# Side-chain requirements of an antibody Fv against a bacterial gamma-butyrobetaine hydroxylase-like domain

A surface that mixes nonpolar side chains with charges of both signs poses a difficult chemical problem: a binder must displace water from the former without leaving the latter buried and unpaired. The site studied here, formed largely by strands of a bacterial gamma-butyrobetaine hydroxylase-like N-terminal domain-containing protein, was such a surface.

Target sequence: MDHFPTKISANRTNRILTIEWDDGHVSQYPFGLLRAACPCASCRGGHEYMRSEPDEEVFEVNLPESPATRMKKLEAVGSYAITIEWEDGHHFGIFNWHYLRKLCPCEICRPSK

Starting antibody Fv: VH: QITLKESGPTLVKPTQTLTLTCTVSGFDFTIFELNWIRQPPGKALEWLGVIIVVWLEAYNAAFMSRLTITKDNSKNQVVLTMNNMDPVDTATYYCARSSRSRHDDYFDYWGQGTLVTVSS VL: DIQMTQSPSSLSASVGDRVTITCKASQDISNYLAWYQQKPGKAPKLLIYDASTRATGVPDRFSGSGYGTDFTFTISSLQPEDIATYFCQQDDADDGTFGQGTKLEIK

A model of the two together, with the target as the first chain:
């Protein structure tokens, strides 16, 4: 079942993106996780490595606070995705709702870590 | 032809919630972003937040815990709600337009502003 | 958070003078800087965007320059109607921040 966000907002002090979903679920994404999971072709090594779901390895990466993980700009892409520009200038990832839902790090969505 | 107009109360008591409405006309409300910016008397402008589409918002971190911005495309309105008002929140409140184009977060059209006084 | 520092905080000049205002960013913002004019009791008006591009209808006497962290705003020949406070603003990040303003008076 596809889920749709009812609200998306970013807390740049706490470095968390929050998504409230239409099923009442709330996802909280550390900026380091979002950068590690960037779905763009350049971040995934080319179009043939692009996937519709995040790699499991991104949950094990603890990207530190840096220009690469400071959110500069948050933009809507149609009604189906967001894009994030980071302070290092990277802005090519399109995070659609399916991808973001699979990226949710909470215990319910990702049991046993 | 492009107009933005702020409306709402001019006096609010401490701890109360402020609600301001920005009504817009003369441009495609679905492709431009609406921002709230305030100016305390004699002080610098402070950006409060932006509503990009009805489900996507961004806020100044200093105000995020008590600030909500909502958008109604059918009414050409954006609403600012700010909880727990304090005398230091006394300011002229503006709505302002920015483009949804990348790196065009400058504000090309502004409302006339509305002075909100928070008095104890 | 990007800090914007304006200099001077106020100045007085005569009609016809060249006026220069500077703005420093706490980090590299490329050319993503805007300048605004705010007359007493009025909303700000956009003058310059992208550091050096004049907005539509802005007179040629207003100009801007700079890249990175150091930016300059110039009025080449001050006119009586230019009495205002002038603000810079970075638009590199969504959390656009404003300089504290420069109040310009005519002698």
């Amino acid at each position: 079942m596809d889920h749709f966000p009812t609200k998306i907002s970013a807390n740049r002090t706490n470095r968390i993106l929050t998504i409230e979903w239409d099923d009442g679920h709330v996802s909280q994404y550390p900026f380091g996780l979002l950068r590690a999971a960037c779905p763009c072709a350049s971040c995934r090594g080319g179009h043939e490595y692009m996937r519709s779901e995040p790699d499991e390895e991104v949950f094990e990466v603890n990207l530190p606070e840096s220009p690469a993980t400071r959110m500069k700009k948050l933009e809507a892409v149609g009604s189906y995705a967001i894009t994030i520009e980071w302070e290092d200038g990277h802005h090519f990832g399109i995070f659609n709702w399916h991808y973001l839902r699979k990226l949710c790090p909470c215990e319910i969505c990702r049991p046993s870590k | 032809q492009i107009t933005l107009k702020e409306s709402g109360p001019t006096l609010v008591k401490p701890t109360q919630t402020l609600t301001l409405t920005c009504t817009v006309s003369g441009f495609d409300f679905t492709i431009f972003e609406l921002n709230w910016i305030r100016q305390p008397p004699g002080k610098a402008l402070e950006w409060l937040g932006v509503i990009i589409v009805v489900w996507l918002e961004a806020y100044n971190a200093a105000f995020m815990s008590r600030l909500t911005i909502t958008k109604d495309n059918s009414k050409n309105q954006v609403v600012l709600t700010m909880n727990n008002m304090d005398p230091v929140d006394t300011a002229t409140y503006y709505c302002a337009r920015s483009s949804r184009s990348r790196h065009d977060d400058y504000f090309d059209y502004w409302g006339q502003g509305t002075l909100v006084t928070v008095s104890s | 958070d990007i800090q914007m520092t304006q200099s001077p905080s106020s100045l007085s000049a005569s009609v016809g003078d060249r006026v220069t205002i500077t703005c420093k960013a706490s980090q590299d913002i490329s050319n993503y800087l805007a300048w605004y004019q705010q007359k007493p009791g009025k909303a700000p008006k956009l003058l310059i965007y992208d550091a050096s591009t004049r907005a539509t209808g802005v007179p040629d006497r207003f100009s801007g320059s700079g890249y990175g962290t150091d930016f300059t705003f110039t009025i080449s020949s001050l006119q009586p109607e230019d009495i205002a406070t002038y603000f810079c603003q970075q638009d590199d990040a969504d959390d656009g921040t404003f300089g504290q303003g420069t109040k310009l008076e005519i002698k």

Binder residues are labelled VH or VL, and all others belong to the target. Numbering is sequential along each chain and follows no antibody scheme. Nothing was measured in a laboratory: structures were predicted, and each effect was judged from the computed interface. Each variant was compared with the parent sequence, the best design up to that point, and its edits were carried forward only where stated.

## 1. VH R102->Y

In CDR-H3, VH R102 formed salt bridges with E75 and E85 and lay against K73 and H91. The predicted effect of tyrosine was negative. No reliable pose emerged, possibly because a neutral ring could not compensate the two target carboxylates.

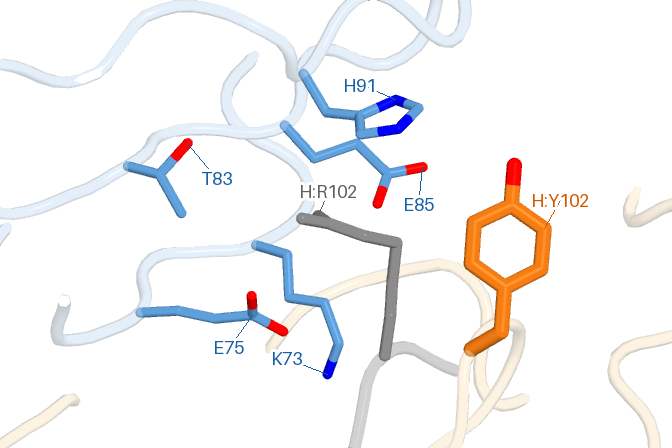
VH R102->Y is laid onto the parent pose, with the old side chain gray, the new one orange and target K73, E75, E85 and H91 blue. Here and below, any dashes link polar atoms that lie close in one sampled model; the text goes by what most predictions agree on, which may be fewer bonds.

## 2. VL D92->S

Serine replaced VL D92, a CDR-L3 residue that rested against K72 and paired with its charge. The modelled interaction became weaker, and the binder could not be placed with confidence. A hydroxyl was probably a poor substitute for a carboxylate beside this lysine.

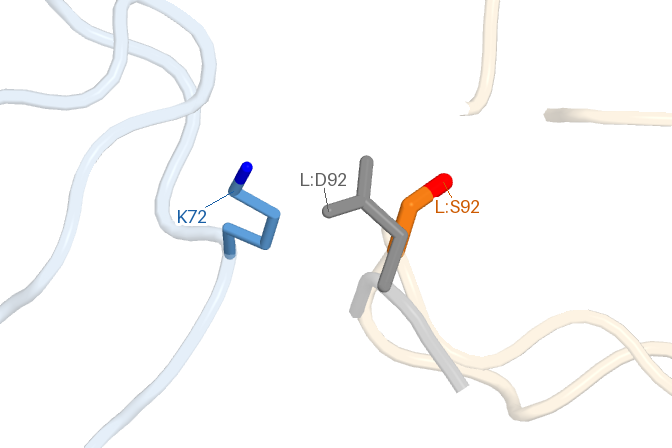
VL D92->S is superimposed on the parent pose beside target K72.

## 3. VL D92->V

The same partner of K72 was changed to valine, which is branched and nonpolar. The modelled interface deteriorated, leaving the pose uncertain. Since polar and nonpolar replacements had both fared poorly, the missing negative charge was the likeliest common cause.

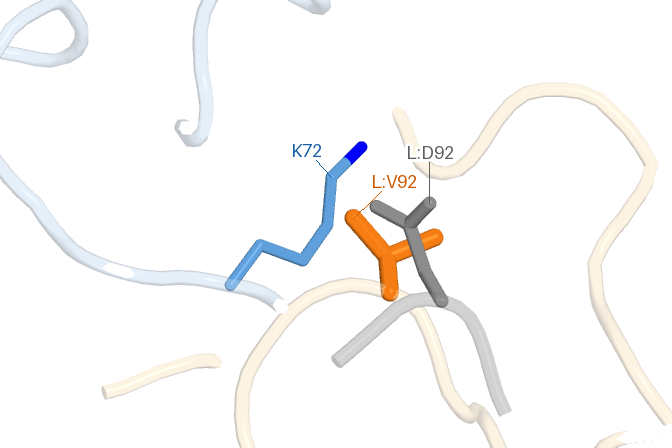
VL D92->V is shown on the parent pose with target K72.

## 4. VH R102->Q

Glutamine took the place of the arginine that bridged E75 and E85. This edit had a negative predicted effect and yielded no dependable pose. Glutamine, like tyrosine, can donate hydrogen bonds, so the two results suggested that the acidic pair favored arginine's charge or reach.

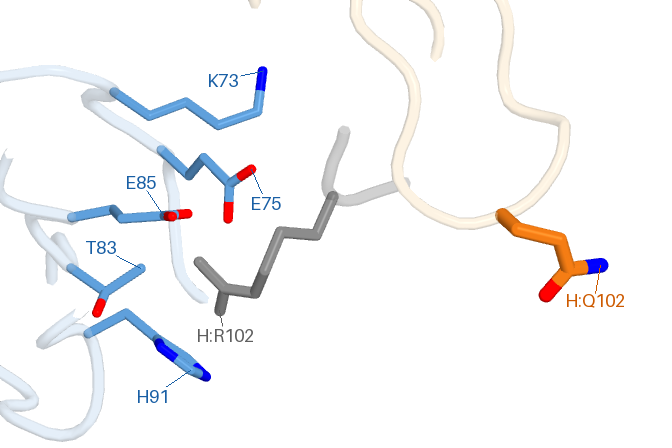
VH R102->Q is overlaid on the parent pose near target K73, E75, E85 and H91.

## 5. VH L56->Y

VH L56 in CDR-H2 nestled among I8, L74, E75, A76 and I82. With tyrosine there, the modelled interaction was weaker. The new contacts could not be established, but a larger, rigid ring bearing a hydroxyl may have fitted this mostly nonpolar patch poorly.

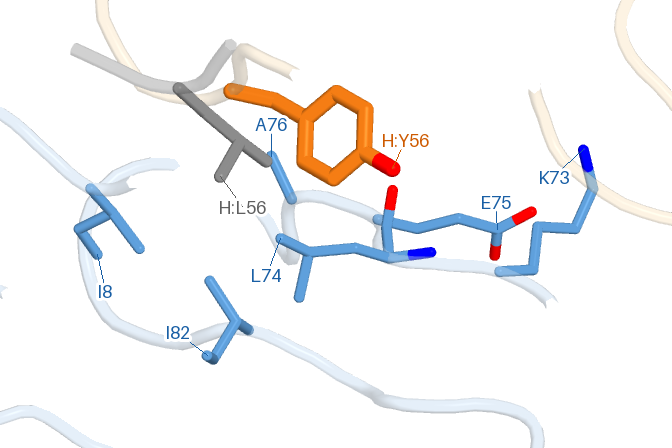
VH L56->Y is placed on the parent pose among target I8, L74, E75, A76 and I82.

## 6. VL A93->N

VL A93 in CDR-L3 only grazed K72. Asparagine improved the modelled interface, and the edit entered the parent sequence. VL N93 packed against K72, suggesting that a somewhat longer polar side chain added contact while remaining compatible with the lysine's charge.

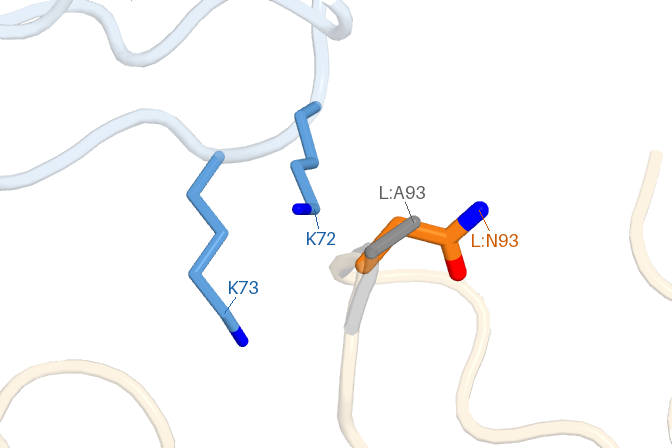
VL A93->N is shown beside target K72 and K73.

## 7. VH V54->P

Proline was introduced at VH V54, a CDR-H2 residue in marginal contact with T6. The predicted effect was negative. Contact with T6 remained marginal, but VH H103 lost its hydrogen bond to E85 and VL D92 no longer packed against K72. Proline restricts the backbone and may have altered how this parent sat on the target.

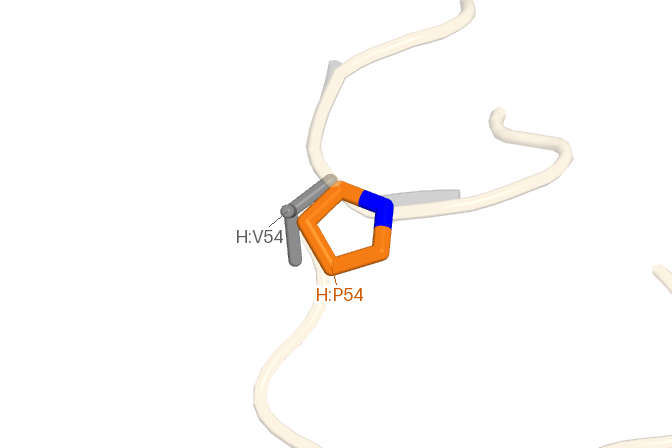
VH V54->P is shown with no target residue near enough to draw.

## 8. VL G96->Y

VL G96 in CDR-L3 had no persistent contact with the target. Changing it to tyrosine left the modelled interface essentially unchanged, and the parent sequence kept glycine. The ring merely brushed K73, apparently finding room without contributing much.

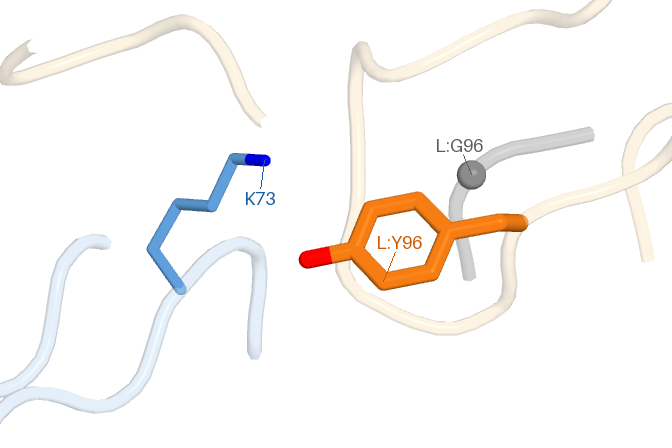
VL G96->Y is drawn with target K73.

## 9. VH W55->R

VH W55 in CDR-H2 lay against T6, I8, A76, I82 and W97, while its backbone hydrogen-bonded to that of I8. Arginine made the modelled interaction far weaker, and no convincing pose was found. The edit probably sacrificed broad hydrophobic packing and brought a charge to a patch ill suited to it.

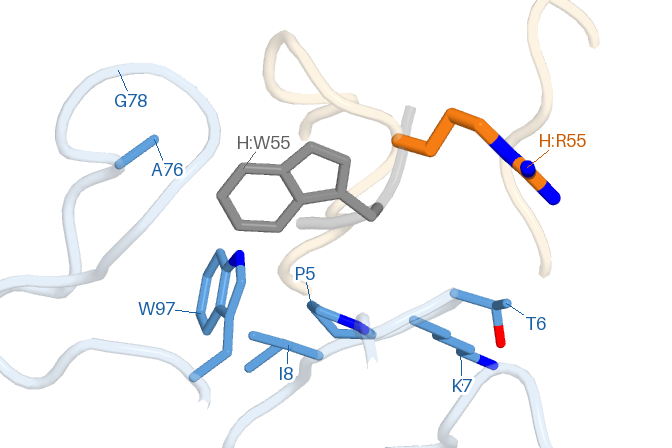
VH W55->R is laid onto the parent pose near target T6, I8, A76 and W97.

## 10. VH I52->L, VH R100->Y and VH S101->K

Three lightly engaged residues changed together: VH I52 in CDR-H2 skimmed L74, while in CDR-H3 VH R100 skimmed E75 and A76, and VH S101 skimmed E75. The modelled interface deteriorated sharply, with no trustworthy pose. Such faint contacts did not explain the loss, and no single edit could be blamed.

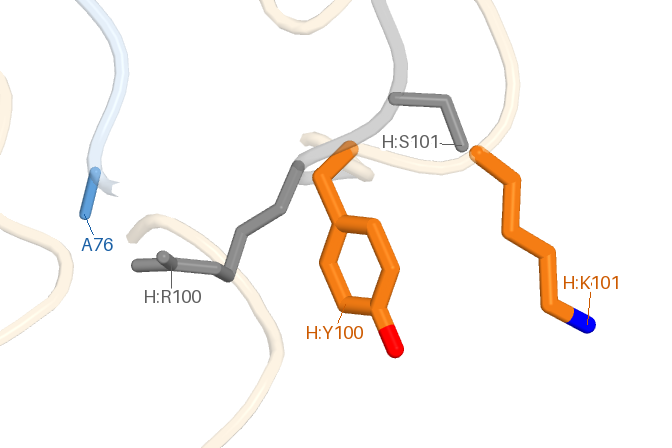
VH R100->Y and VH S101->K are overlaid on the parent pose with target A76.

## 11. VH H103->R, VL D91->Y and VL G96->Y

VH H103 in CDR-H3 lay against K73 and hydrogen-bonded to E85. In CDR-L3, VL D91 had a backbone hydrogen bond with K73, and VL G96 lacked a regular partner. The combined predicted effect was positive, and all three edits joined the parent sequence.

VH R103 formed a salt bridge with E85, although it also approached the like charge of K72. VL Y91 scarcely met K73, and VL Y96 made no lasting contact. Elsewhere, VH R102 gained a backbone hydrogen bond with K73 but left H91, and VL D92 lost its packing against K72. The new salt bridge was a plausible contributor, but its effect was not isolated.

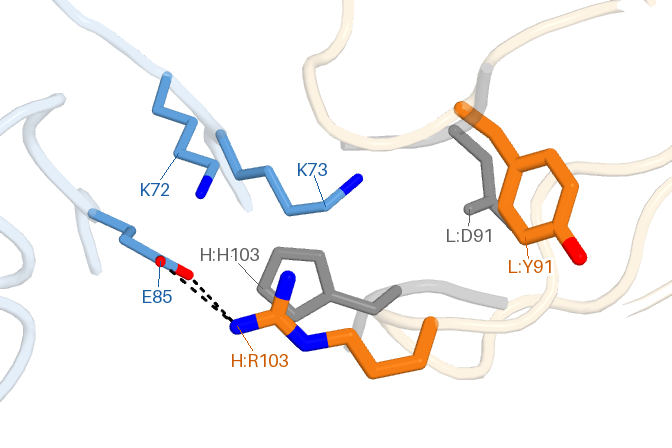
VH H103->R and VL D91->Y are shown with target K72, K73 and E85.

## 12. VH W55->M

In this parent, VH W55 covered T6, I8, A76, S79, I82 and W97. Methionine had a strongly negative predicted effect. It kept the backbone hydrogen bond to I8 and contacted P5, T6 and I8, but no longer packed against A76, S79, I82 or W97. Hydrophobicity alone therefore seemed insufficient without the breadth of the indole ring.

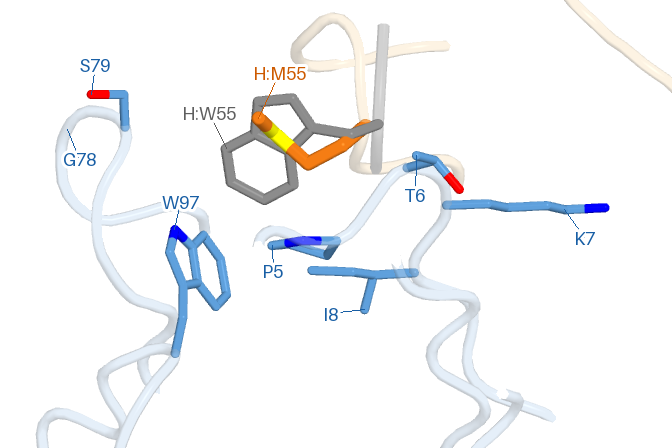
VH W55->M is shown among target P5, T6, I8, S79 and W97.

## 13. VH W55->F, VH E57->L and VH R102->Y

This variant altered the tryptophan on the nonpolar patch, the arginine paired with E75 and E85, and VH E57 in CDR-H2, which made a salt bridge with K7 and a backbone hydrogen bond with I8. The modelled interaction became much weaker, and the pose was unresolved. A smaller ring and the removal of two charges could all have contributed, although only VH R102->Y had been examined alone.

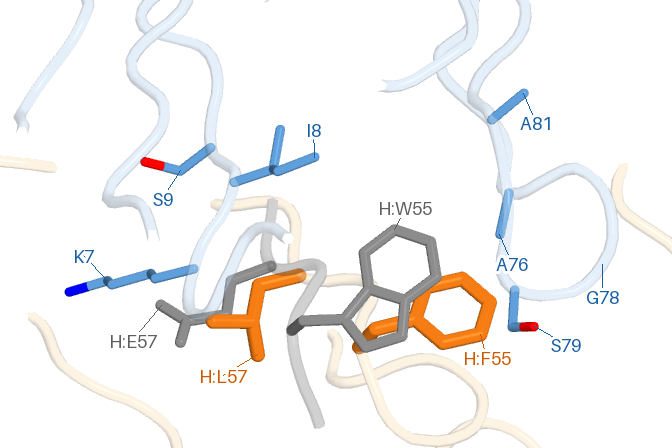
VH W55->F and VH E57->L are superimposed on the parent pose near target K7, I8, S9 and A76.

## 14. VH Y59->L, VL Y91->K and VL D92->S

VH Y59 in CDR-H2 had no stable target contact, VL Y91 lightly touched K73, and VL D92 formed a salt bridge with K72. Together, the edits caused the modelled interface to deteriorate. VH L59 grazed A10, VL K91 found no steady partner, and VL S92 only brushed K72. VH E57 gained contact with S9, while VH R102 lost its backbone bond with K73. Removal of the K72 salt bridge was a likely factor, consistent with variants 2 and 3.

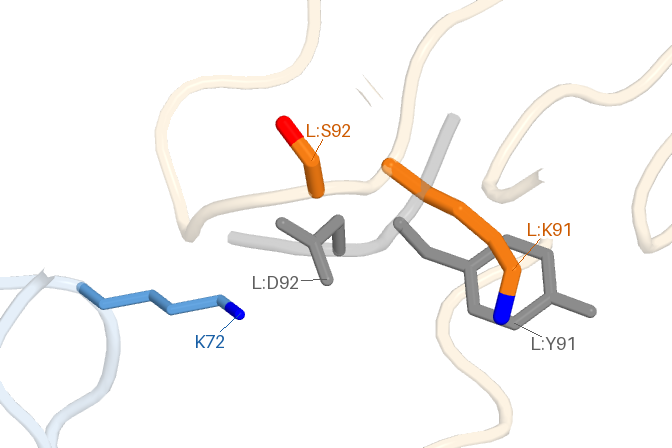
VL D92->S and VL Y91->K are drawn with target K72.

## 15. VL N93->W

Tryptophan replaced VL N93, which rested against K72. The predicted effect was about neutral, so asparagine stayed. The indole reached M71 and E87 as well as K72, but the cost of shielding charged groups from water may have offset the added contact.

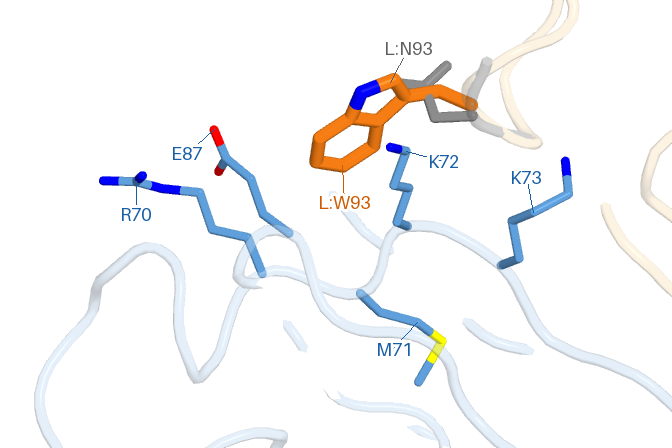
VL N93->W is shown near target M71, K72 and E87.

## 16. VH V54->P

VH V54, still at the fringe of T6, was changed to proline in a parent that now carried the edits of variant 11. The modelled interface improved, and proline was retained. It hardly touched T6, while VH R102 lost its backbone bond with K73 and its packing against E75. These contacts did not account for the gain. The contrast with variant 7 suggested that the value of a stiffer loop depended on the rest of the binder.

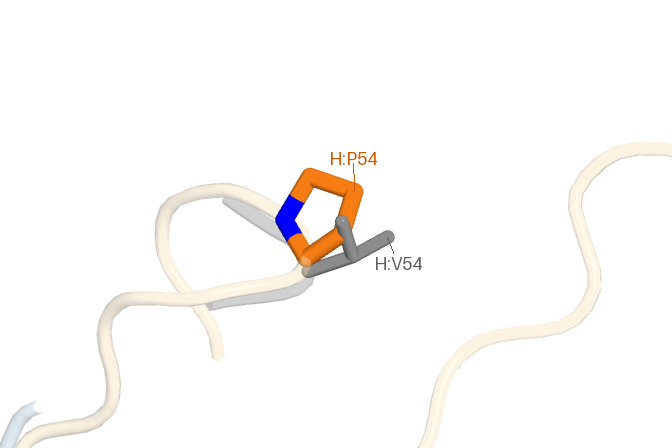
VH V54->P is seen in close-up, with no target residue within drawing distance.

## 17. VH W55->N

Asparagine was substituted for VH W55, which contacted T6, I8, A76, I82 and W97. The modelled interaction weakened. VH N55 only skimmed P5 and T6, and the pose shifted, moving VH L56 away from L74, E75 and A76 and onto P5, T6 and K7. The tryptophan thus appeared to hold its loop in position as well as to bury surface.

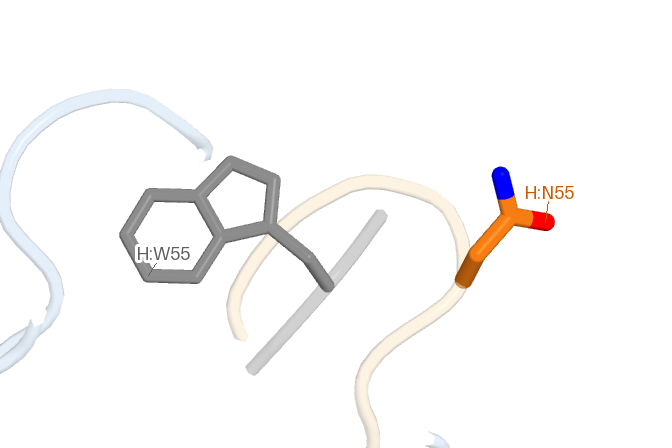
VH W55->N is shown with the parent binder laid onto the new pose and no target residue close enough to draw.

## 18. VH R103->G

In the current parent, VH R103 made only glancing contact with K73 and E85. The predicted effect of glycine was strongly negative. VH G103 still grazed K73, and VL D92 was no longer near the like charge of E87. Neither observation explained the loss, though glycine may have made CDR-H3 too flexible.

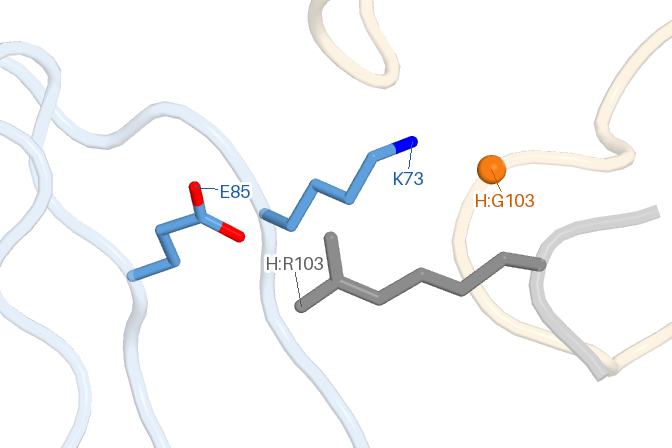
VH R103->G is drawn with target K73 and E85.

## The resulting design and the preferences of the site

Variant 16 was the best design overall. It carried VH V54->P, VH H103->R, VL D91->Y, VL A93->N and VL G96->Y, and its modelled interface was confidently placed and much improved over the start.

Final sequence: VH: QITLKESGPTLVKPTQTLTLTCTVSGFDFTIFELNWIRQPPGKALEWLGVIIVPWLEAYNAAFMSRLTITKDNSKNQVVLTMNNMDPVDTATYYCARSSRSRRDDYFDYWGQGTLVTVSS VL: DIQMTQSPSSLSASVGDRVTITCKASQDISNYLAWYQQKPGKAPKLLIYDASTRATGVPDRFSGSGYGTDFTFTISSLQPEDIATYFCQQYDNDDYTFGQGTKLEIK

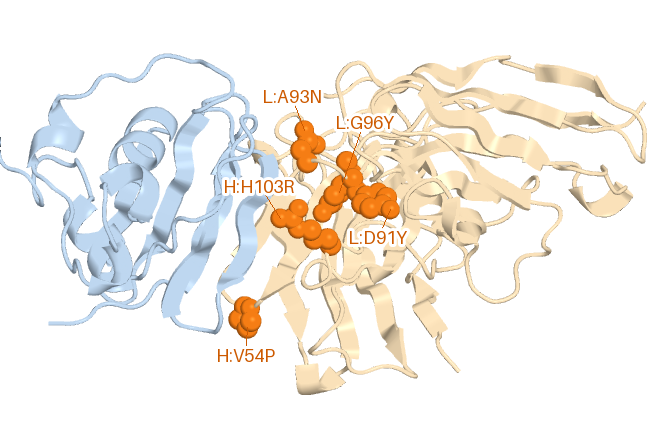
The whole final complex is shown with the target pale blue, the binder pale orange and the side chains that differ from the start as orange spheres.

The predictions favored a hydrophobic anchor in CDR-H2, with tryptophan at VH 55 spanning T6, I8, A76, I82 and W97, and leucine at VH 56 beside it. The backbones of VH W55 and VH E57 hydrogen-bonded to I8, and framework residue VH M64 extended the contact to A10 and N11.

Around this anchor, the predictions favored acidic side chains facing the target's basic residues. VL D92 paired with K72, VL D94 with R12 and K73, VH E57 with K7, and VH D105 with K73, although only the first was probed by single edits. Asparagine at VL 93 added useful contact with K72, and tryptophan did no better. In CDR-H3, arginine was preferred to tyrosine or glutamine at VH 102 and to glycine at VH 103, even though neither position was prominent among the final contacts.

The predictions argued against replacing the anchoring tryptophan, enlarging its neighboring leucine to tyrosine, or neutralizing VL D92 or VH R102. They also cautioned against treating lightly contacting loop positions as free to vary: edits there could be costly, and proline at VH 54 was favored only once CDR-H3 and CDR-L3 carried the edits of variant 11.